Nanobody design against a bacterial PBECR3 nuclease-like domain

The target was a bacterial protein, possibly one domain of a longer chain, annotated as containing a Phage-Barnase-EndoU-ColicinE5/D-RelE like nuclease 3 domain. The site spanned a helix bearing a valine and a glutamate, neighbouring strands with hydrophobic side chains, an acidic turn and the C-terminal tail.

Target sequence: MAGYYDEILGIVEYPNHVIKGYEGALIALGKAEKERFIAVVYKEINGDDGFIITAYFTSKVKLEREVILWQRQE

The binder was a 126-residue nanobody (VHH), numbered sequentially along its chain and not by an antibody scheme.

Starting sequence: QVQLVESGGGPVEAGGSLRLSCAASGRTGNIAGMAWFRQAPGKEREFLSVLLFITDRTSIADSVKGRFTMSRDPAKITVYLQMNGLKPEDTAVYYCAARNRPALFSATLPERYDDWGQGTQVTVSS

Predicted complex (target, then binder):
């Protein structure tokens, strides 16, 4: 769990994509093996305050169907 | 690369106001947010405020809350710092910085910023 915790925080700080989530949440996407993502659903309240709602592996994200708020340029 | 140019600094009397500007140019497409820091003589660089472009949310340091306000021009990559009620202890070099990290997490740490302006001097006389 600790290793996943550091990876999750790293994805929030510097994701491959940030897409719009439900009810004001943000979803940070980090690339994983075999064209999967680690999706981290989070909210920012104010300043340094915020929280992670959930995180999971997924292959079901279709980026062309999402509202992309930010993406890493390579 | 990204170039940041601050302007609006200078001398001002205590109680006065200044508005700092920072314009970004160059390869600005990966900028996720911009921030203001300051550094007084003999002190470490102090975080003042950050604005994230994806949410238009700002965070402002407690030491200047109520006196300083950060904003941006929606038409271009330019941010502002409105400074009211200035005090002699606000005397410092004020820096603009830009980051490619889209979260407020770690936004107070200077090492988490990719590009920096050369700074503009603000001197508040009593």
């Amino acid at each position: 769990m600790a290793g996943y915790y550091d990876e999750i925080l790293g994805i929030v700080e510097y994701p491959n994509h940030v897409i719009k989530g439900y009810e004001g949440a943000l979803i940070a996407l980090g690339k994983a093996e075999k064209e999967r993502f680690i999706a981290v659903v989070y909210k920012e309240i104010n300043g340094d305050d915020g929280f992670i709602i959930t995180a999971y592996f997924t292959s079901k994200v279709k980026l062309e169907r999402e509202v992309i708020l930010w993406q890493r340029q390579e | 690369q990204v170039q940041l140019v601050e302007s609006g600094g200078g001398p001002v009397e205590a109680g006065g106001s200044l508005r700092l500007s920072c314009a970004a140019s160059g390869r600005t497409g990966n900028i996720a947010g911009m921030a203001w820091f300051r550094q007084a003589p003999g002190k470490e660089r102090e975080f003042l405020s950050v604005l994230l472009f994806i949410t238009d949310r700002t965070s402002i340091a407690d030491s200047v809350k109520g006196r300083f306000t950060m904003s941006r021009d929606p038409a271009k990559i330019t941010v502002y710092l409105q400074m009211n009620g200035l005090k002699p202890e606000d005397t410092a070099v004020y820096y603009c910085a830009a980051r490619n990290r889209p979260a407020l997490f770690s936004a107070t740490l200077p090492e988490r910023y990719d590009d920096w302006g050369q700074g503009t001097q603000v001197t508040v006389s009593s």

All structures and binding outcomes described here came from computational prediction, and none was measured.

In the starting model, the binder's CDR1 lay against target Trp70 and Gln73, CDR2 reached Ile45, Gly47, Leu69 and Trp70, and CDR3 covered the region from Val12 to Val18 as well as Glu44. Each candidate was built on the template, meaning the best design up to that point, and compared with it.

1. T55N, in CDR2, left predicted affinity essentially unchanged. Binder Thr55 had only grazed target Leu26, and asparagine found no lasting partner. Elsewhere, binder Ile54 reached target Val18, while contacts with target Gln73 and Gly47 were lost. The position seemed to contribute little in this model, and the starting design remained the template.

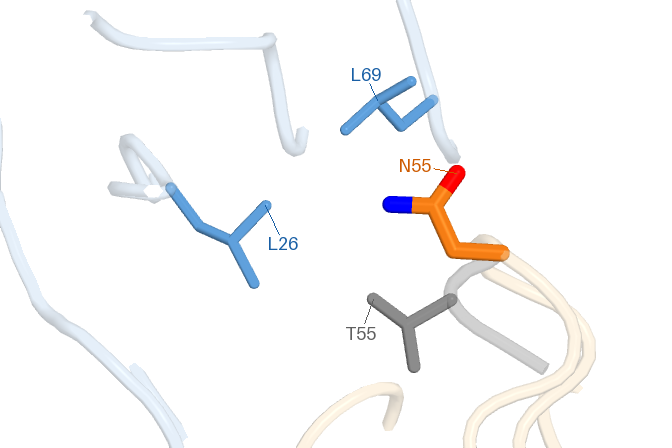
T55N near target Leu26 and Leu69, with the old side chain in gray, the new one in orange and target residues in blue. Here and below, any dashes link polar atoms that lie close in one sampled model; the text counts only contacts that most of the models share.

2. With R57L, also in CDR2, predicted affinity rose. Arginine had hydrogen bonded to the backbone of target Ile45, whereas leucine rested against Glu44 and Asn46. The backbone of binder Thr58 gained hydrogen bonds to target Asn46 and Gly47, and binder Phe105 reached target Leu9. The shorter side chain may have let CDR2 settle closer to the turn. This candidate became the template.

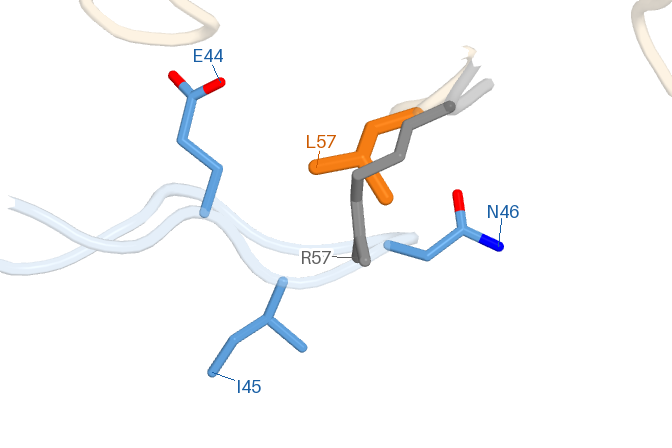
R57L beside target Glu44, Ile45 and Asn46.

3. N30T in CDR1 and L104W in CDR3 were made together, and the modelled interface improved. Thr30 stayed against target Gln73 but lacked asparagine's hydrogen bond to its backbone. Leu104 had touched target Glu44 and bonded to it through the main chain; tryptophan instead spread across Val12, Tyr42 and Asp48 through Phe51. Binder Val50 and Leu52 also closed on target Gly47. The broad ring was a plausible source of the gain, though this candidate could not separate the replacements. Both were carried forward.

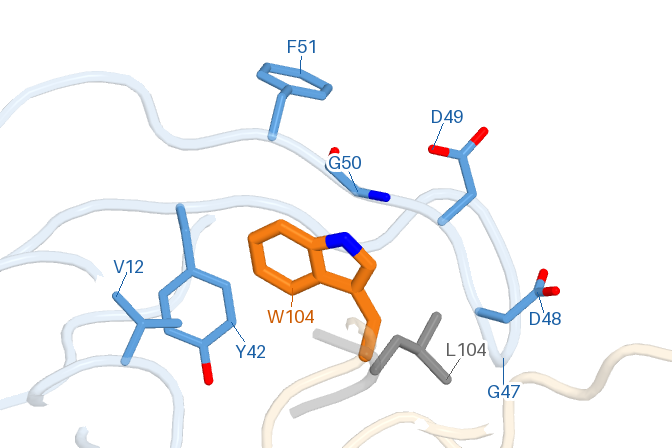
L104W among target Val12, Tyr42 and Gly47 through Phe51.

4. Predicted affinity fell with A103F, in CDR3. Alanine had fitted against target Val12 and Glu13, but phenylalanine held no stable contact. Binder Arg101 and Phe105 also lost packing against that helix, suggesting that the ring was too bulky here and disturbed its neighbours. Alanine was retained.

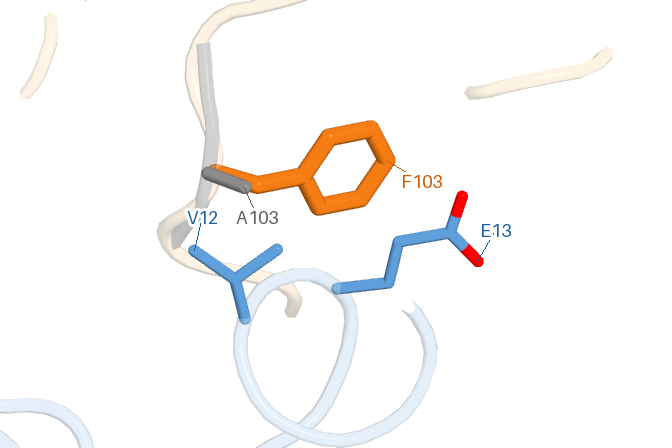
A103F next to target Val12 and Glu13.

5. T30D made no appreciable difference to predicted affinity. Aspartate kept threonine's contact with target Gln73 and added both packing and a main-chain hydrogen bond to Trp70. These additions brought no evident benefit, so the template kept Thr30.

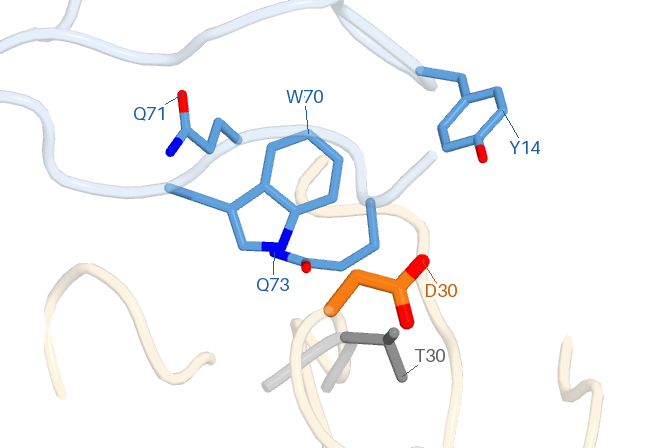
T30D with target Tyr14, Trp70, Gln71 and Gln73.

6. Under P102W, in CDR3, the modelled interface deteriorated sharply. Proline had nestled among target Pro15, Val18 and Trp70. Tryptophan left that hydrophobic patch for Tyr42, hydrogen bonding to it and to Glu44, and formed a backbone bond with Glu13. The new polar contacts apparently could not make up for the fit of proline's compact ring, and the replacement was dropped.

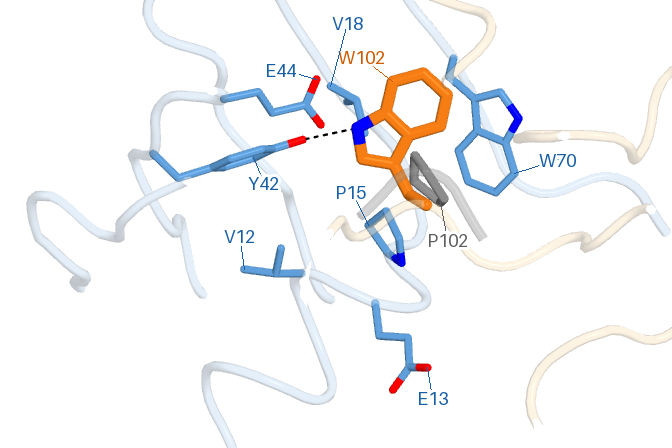
P102W amid target Glu13, Pro15, Val18, Tyr42, Glu44 and Trp70.

7. T55N was tried on the current template, and predicted affinity was lower. Binder Thr55 by now hydrogen bonded to target Glu44, and asparagine did the same. The losses lay elsewhere, between binder Ile54 and target Trp70 and between binder Ala103 and target Glu13. The local contact did not explain the result, but a replacement that was neutral in candidate 1 proved costly in a different setting. Threonine stayed.

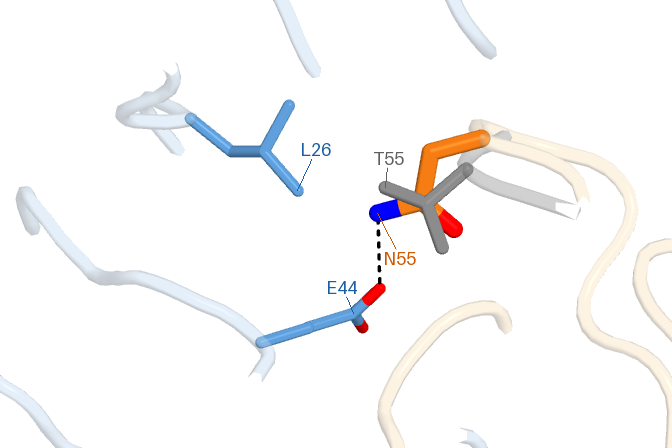
T55N near target Leu26 and Glu44.

8. The pair T30S and A103V left predicted affinity about level. Serine touched target Gln73 as threonine had. Valine kept alanine's contact with target Val12 and exchanged Glu13 for Tyr42, while binder Trp104 moved from Val12 toward Glu44. These modest changes in size seemed tolerable, at least together, but neither was adopted.

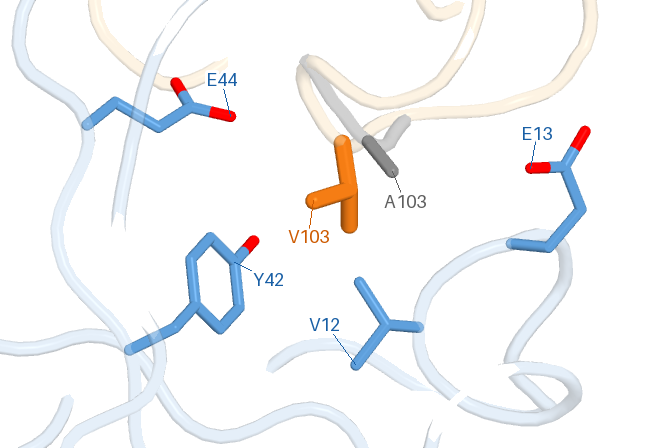
A103V with target Val12, Glu13, Tyr42 and Glu44.

9. After G29I, in CDR1, the modelled interface was neither better nor worse. Glycine had scarcely reached target Gln73, and isoleucine made firmer contact with it. A hydrophobic group against a polar, probably mobile tail may bury little useful surface. The template was unchanged.

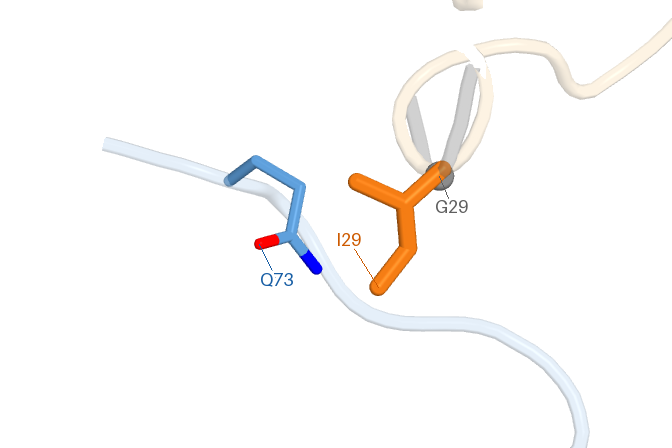
G29I beside target Gln73.

10. W104L restored the original residue, and predicted affinity fell steeply. Tryptophan's spread over target Val12, Tyr42 and Asp48 through Phe51 gave way to leucine's contact and main-chain bond with Glu44. Binder Val50 and Leu52 lost target Gly47 as well. Because Thr30 was held constant, this pointed to L104W as the useful replacement in candidate 3. The template kept tryptophan.

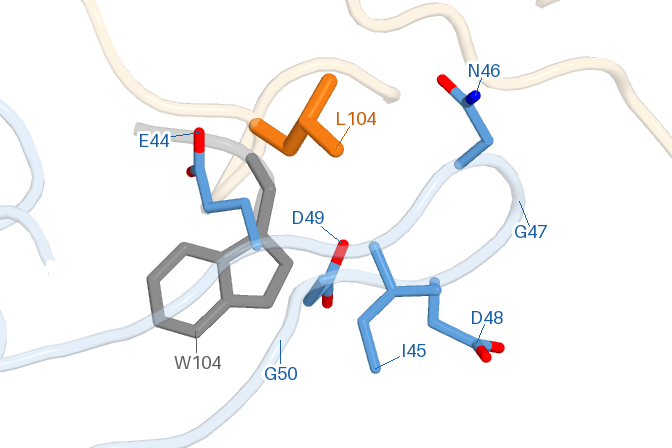
W104L along target Glu44 through Gly50.

11. Another reversal, L57R, had no clear effect on predicted affinity. Arginine preserved leucine's contacts with target Glu44 and Asn46 and added hydrogen bonds to the backbone of Glu44 and Ile45. Leucine's advantage in candidate 2 therefore seemed to depend on context, perhaps because CDR2 now sat against the turn with either residue. Leu57 remained.

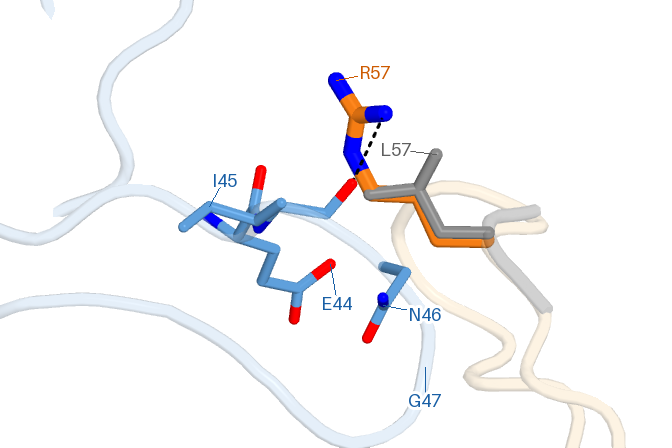
L57R beside target Glu44, Ile45, Asn46 and Gly47.

12. Predicted affinity was lower with P102M. Methionine retained target Pro15 and Trp70 and made a backbone bond with Glu13, but it missed Val18. Binder Ala32 also lost target Trp70, and a new salt bridge from binder Arg99 to target Glu13 did not compensate. Hydrophobicity alone seemed insufficient, since a flexible chain has neither proline's shape nor its restraint on the backbone. Proline was kept.

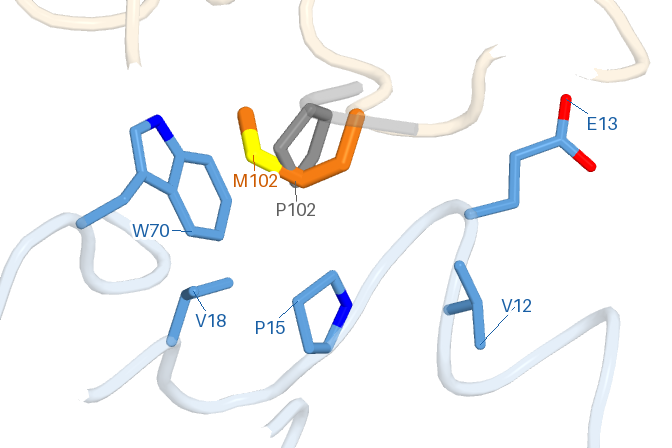
P102M with target Val12, Glu13, Pro15, Val18 and Trp70.

13. L57I and S59K were combined in CDR2, and the modelled interface deteriorated markedly. Isoleucine met target Glu44 and Asn46 just as leucine had. Serine had hydrogen bonded to target Asn46, Asp48 and the backbone of Gly47 and Asp48; lysine merely lay against the latter two, forming no salt bridge. Binder Thr58 also lost its backbone bond with Gly47. The loss of this network was the likelier cause, although neither replacement was tested alone. Both were discarded.

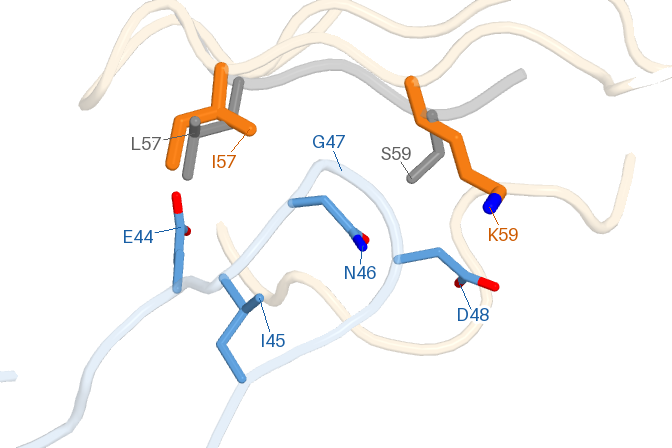
S59K and L57I along target Glu44 through Asp48.

14. P102E lowered predicted affinity. Glutamate gave up proline's contacts with target Pro15, Val18 and Trp70 and lay against Tyr42, close to the like charge of Glu44. A backbone bond to target Glu13 appeared again, with no net benefit. The vacated hydrophobic patch and charge repulsion probably both counted, and the template stood.

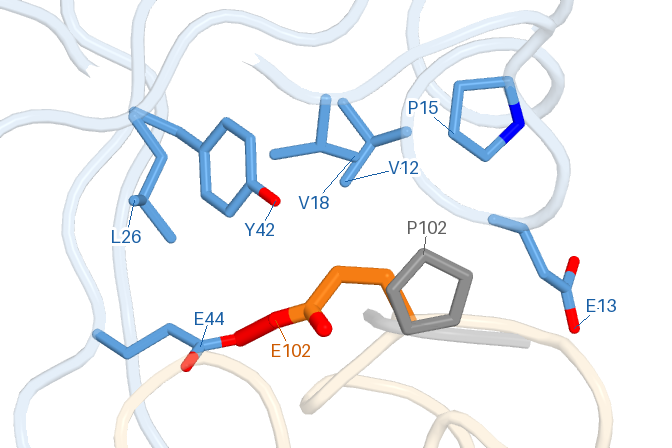
P102E among target Glu13, Pro15, Val18, Tyr42 and Glu44.

15. With W104P, predicted affinity rose. Proline kept target Asp48 and Asp49 and gained Glu44, but gave up tryptophan's reach to Val12, Tyr42, Gly50 and Phe51. Binder Leu52 met target Glu44, binder Ser59 settled against Asn46, and the salt bridge to Glu13 passed from binder Arg112 to Arg99. Bulk was evidently not required. Both tryptophan and proline touched the turn's aspartates, which leucine had not, and proline may also have stiffened CDR3 in a suitable shape. This became the template.

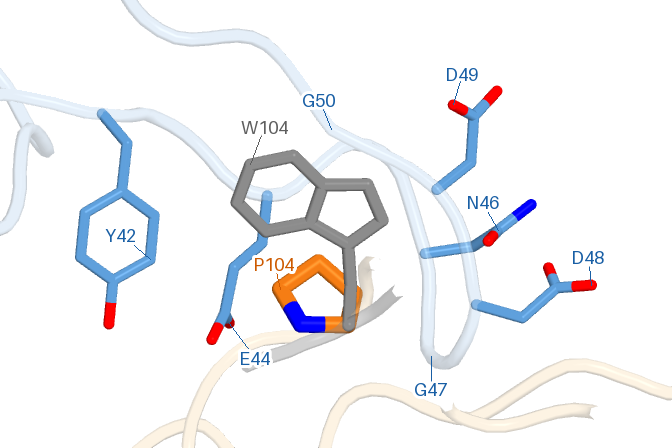
W104P with target Tyr42, Glu44 and Asn46 through Gly50.

16. T30N returned the starting residue to CDR1, and the modelled interface improved. Threonine had only brushed target Trp70 and Gln73. Asparagine lay against Gln73, hydrogen bonded to its backbone and made a main-chain bond to Trp70. Aspartate had made that Trp70 bond without benefit on an earlier template, so the distinguishing feature may have been asparagine's amide, which can donate a hydrogen bond. The replacement was carried forward.

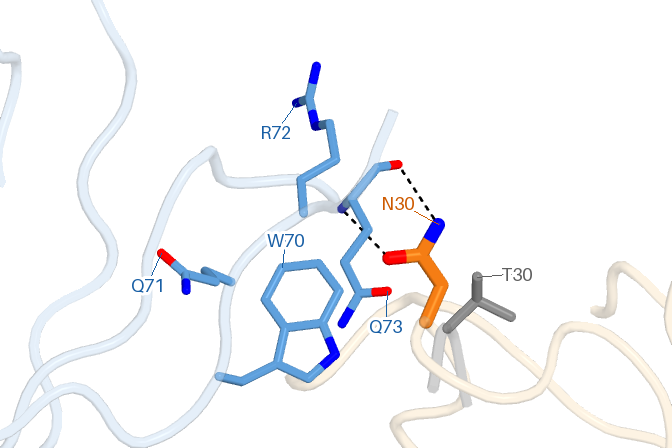
T30N beside target Trp70, Gln71, Arg72 and Gln73.

17. S59G together with A103I gave a much lower predicted affinity. Glycine lost serine's hydrogen bonds to target Asp48 and made only faint contact with the turn. Isoleucine kept alanine's partners, target Val12 and Tyr42, and added Pro15. Binder Asn30 lost its bond to target Trp70, and the Glu13 salt bridge reverted to binder Arg112. As in candidate 13, a large drop accompanied the removal of Ser59, but crowding at position 103 could have contributed. Neither replacement was kept.

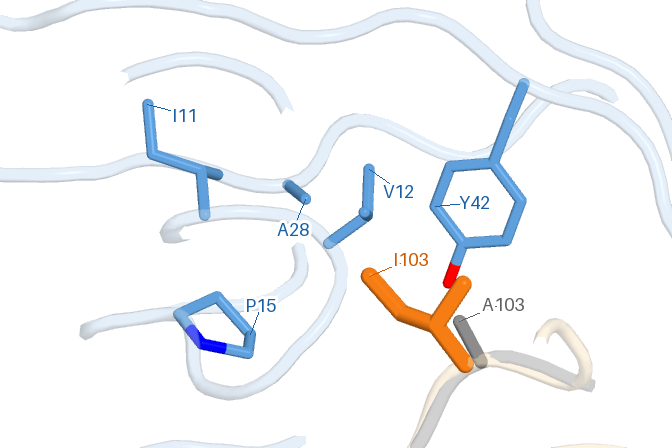
A103I with target Ile11, Val12, Pro15, Ala28 and Tyr42.

18. When P102V was paired with A103F, predicted affinity fell. Valine preserved proline's contacts with target Pro15, Val18 and Trp70. Phenylalanine extended from alanine's partners, target Val12 and Tyr42, to Glu13, Gly50 and Phe51, and both new residues made backbone bonds with the helix. However, binder Asn30 lost its bond to target Trp70 and binder Arg99 its salt bridge. The richer local contacts did not explain the decline, which could not be assigned to either replacement. The template was retained.

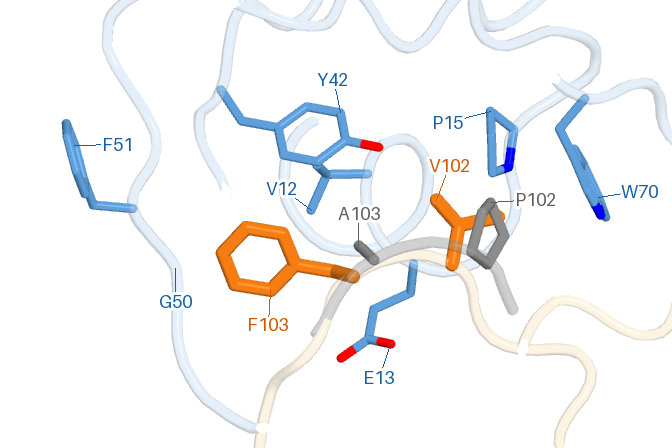
P102V and A103F among target Val12, Glu13, Pro15, Tyr42, Phe51 and Trp70.

The best design overall was candidate 16, which differed from the start only by R57L and L104P. Its predicted affinity was far higher than the starting design's, and its interface was modelled with confidence.

Final sequence: QVQLVESGGGPVEAGGSLRLSCAASGRTGNIAGMAWFRQAPGKEREFLSVLLFITDLTSIADSVKGRFTMSRDPAKITVYLQMNGLKPEDTAVYYCAARNRPAPFSATLPERYDDWGQGTQVTVSS

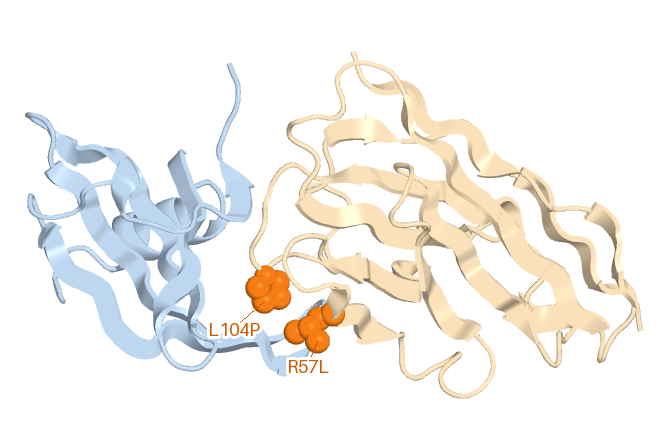
The final complex, with the target in pale blue, the binder in pale orange and side chains that differ from the start as orange spheres.

In CDR3, the predictions favored proline at binder position 102, against target Pro15, Val18 and Trp70, and a small residue such as alanine at 103, against Val12 and Tyr42. At 104 they favored a side chain that met target Asp48 and Asp49, with proline ahead of tryptophan and leucine well behind. Binder Phe105 covered target Val12, Tyr42 and Gly50 through Ile52, while binder Arg99 and Ser106 supplied charged and polar partners for Glu13, although none of these was varied.

In CDR2, the predictions favored serine at 59, hydrogen bonding to the acidic turn, though the evidence came only from paired replacements. Threonine suited 55, beside target Glu44, and leucine suited 57, where arginine did as well in one setting. The unvaried binder Ile54 lay on target Val18, Leu26, Leu69 and Trp70. In CDR1, asparagine was preferred at 30, bonding to the backbone of the target's tail.

The predictions argued against bulky, flexible or acidic residues at 102, phenylalanine at 103, leucine at 104 and the loss of the hydroxyl at 59. Extra contacts alone were a poor guide, and the modelled interface did best with compact side chains that matched the target's shape and left its hydrogen bonds with CDR1 and CDR2 intact.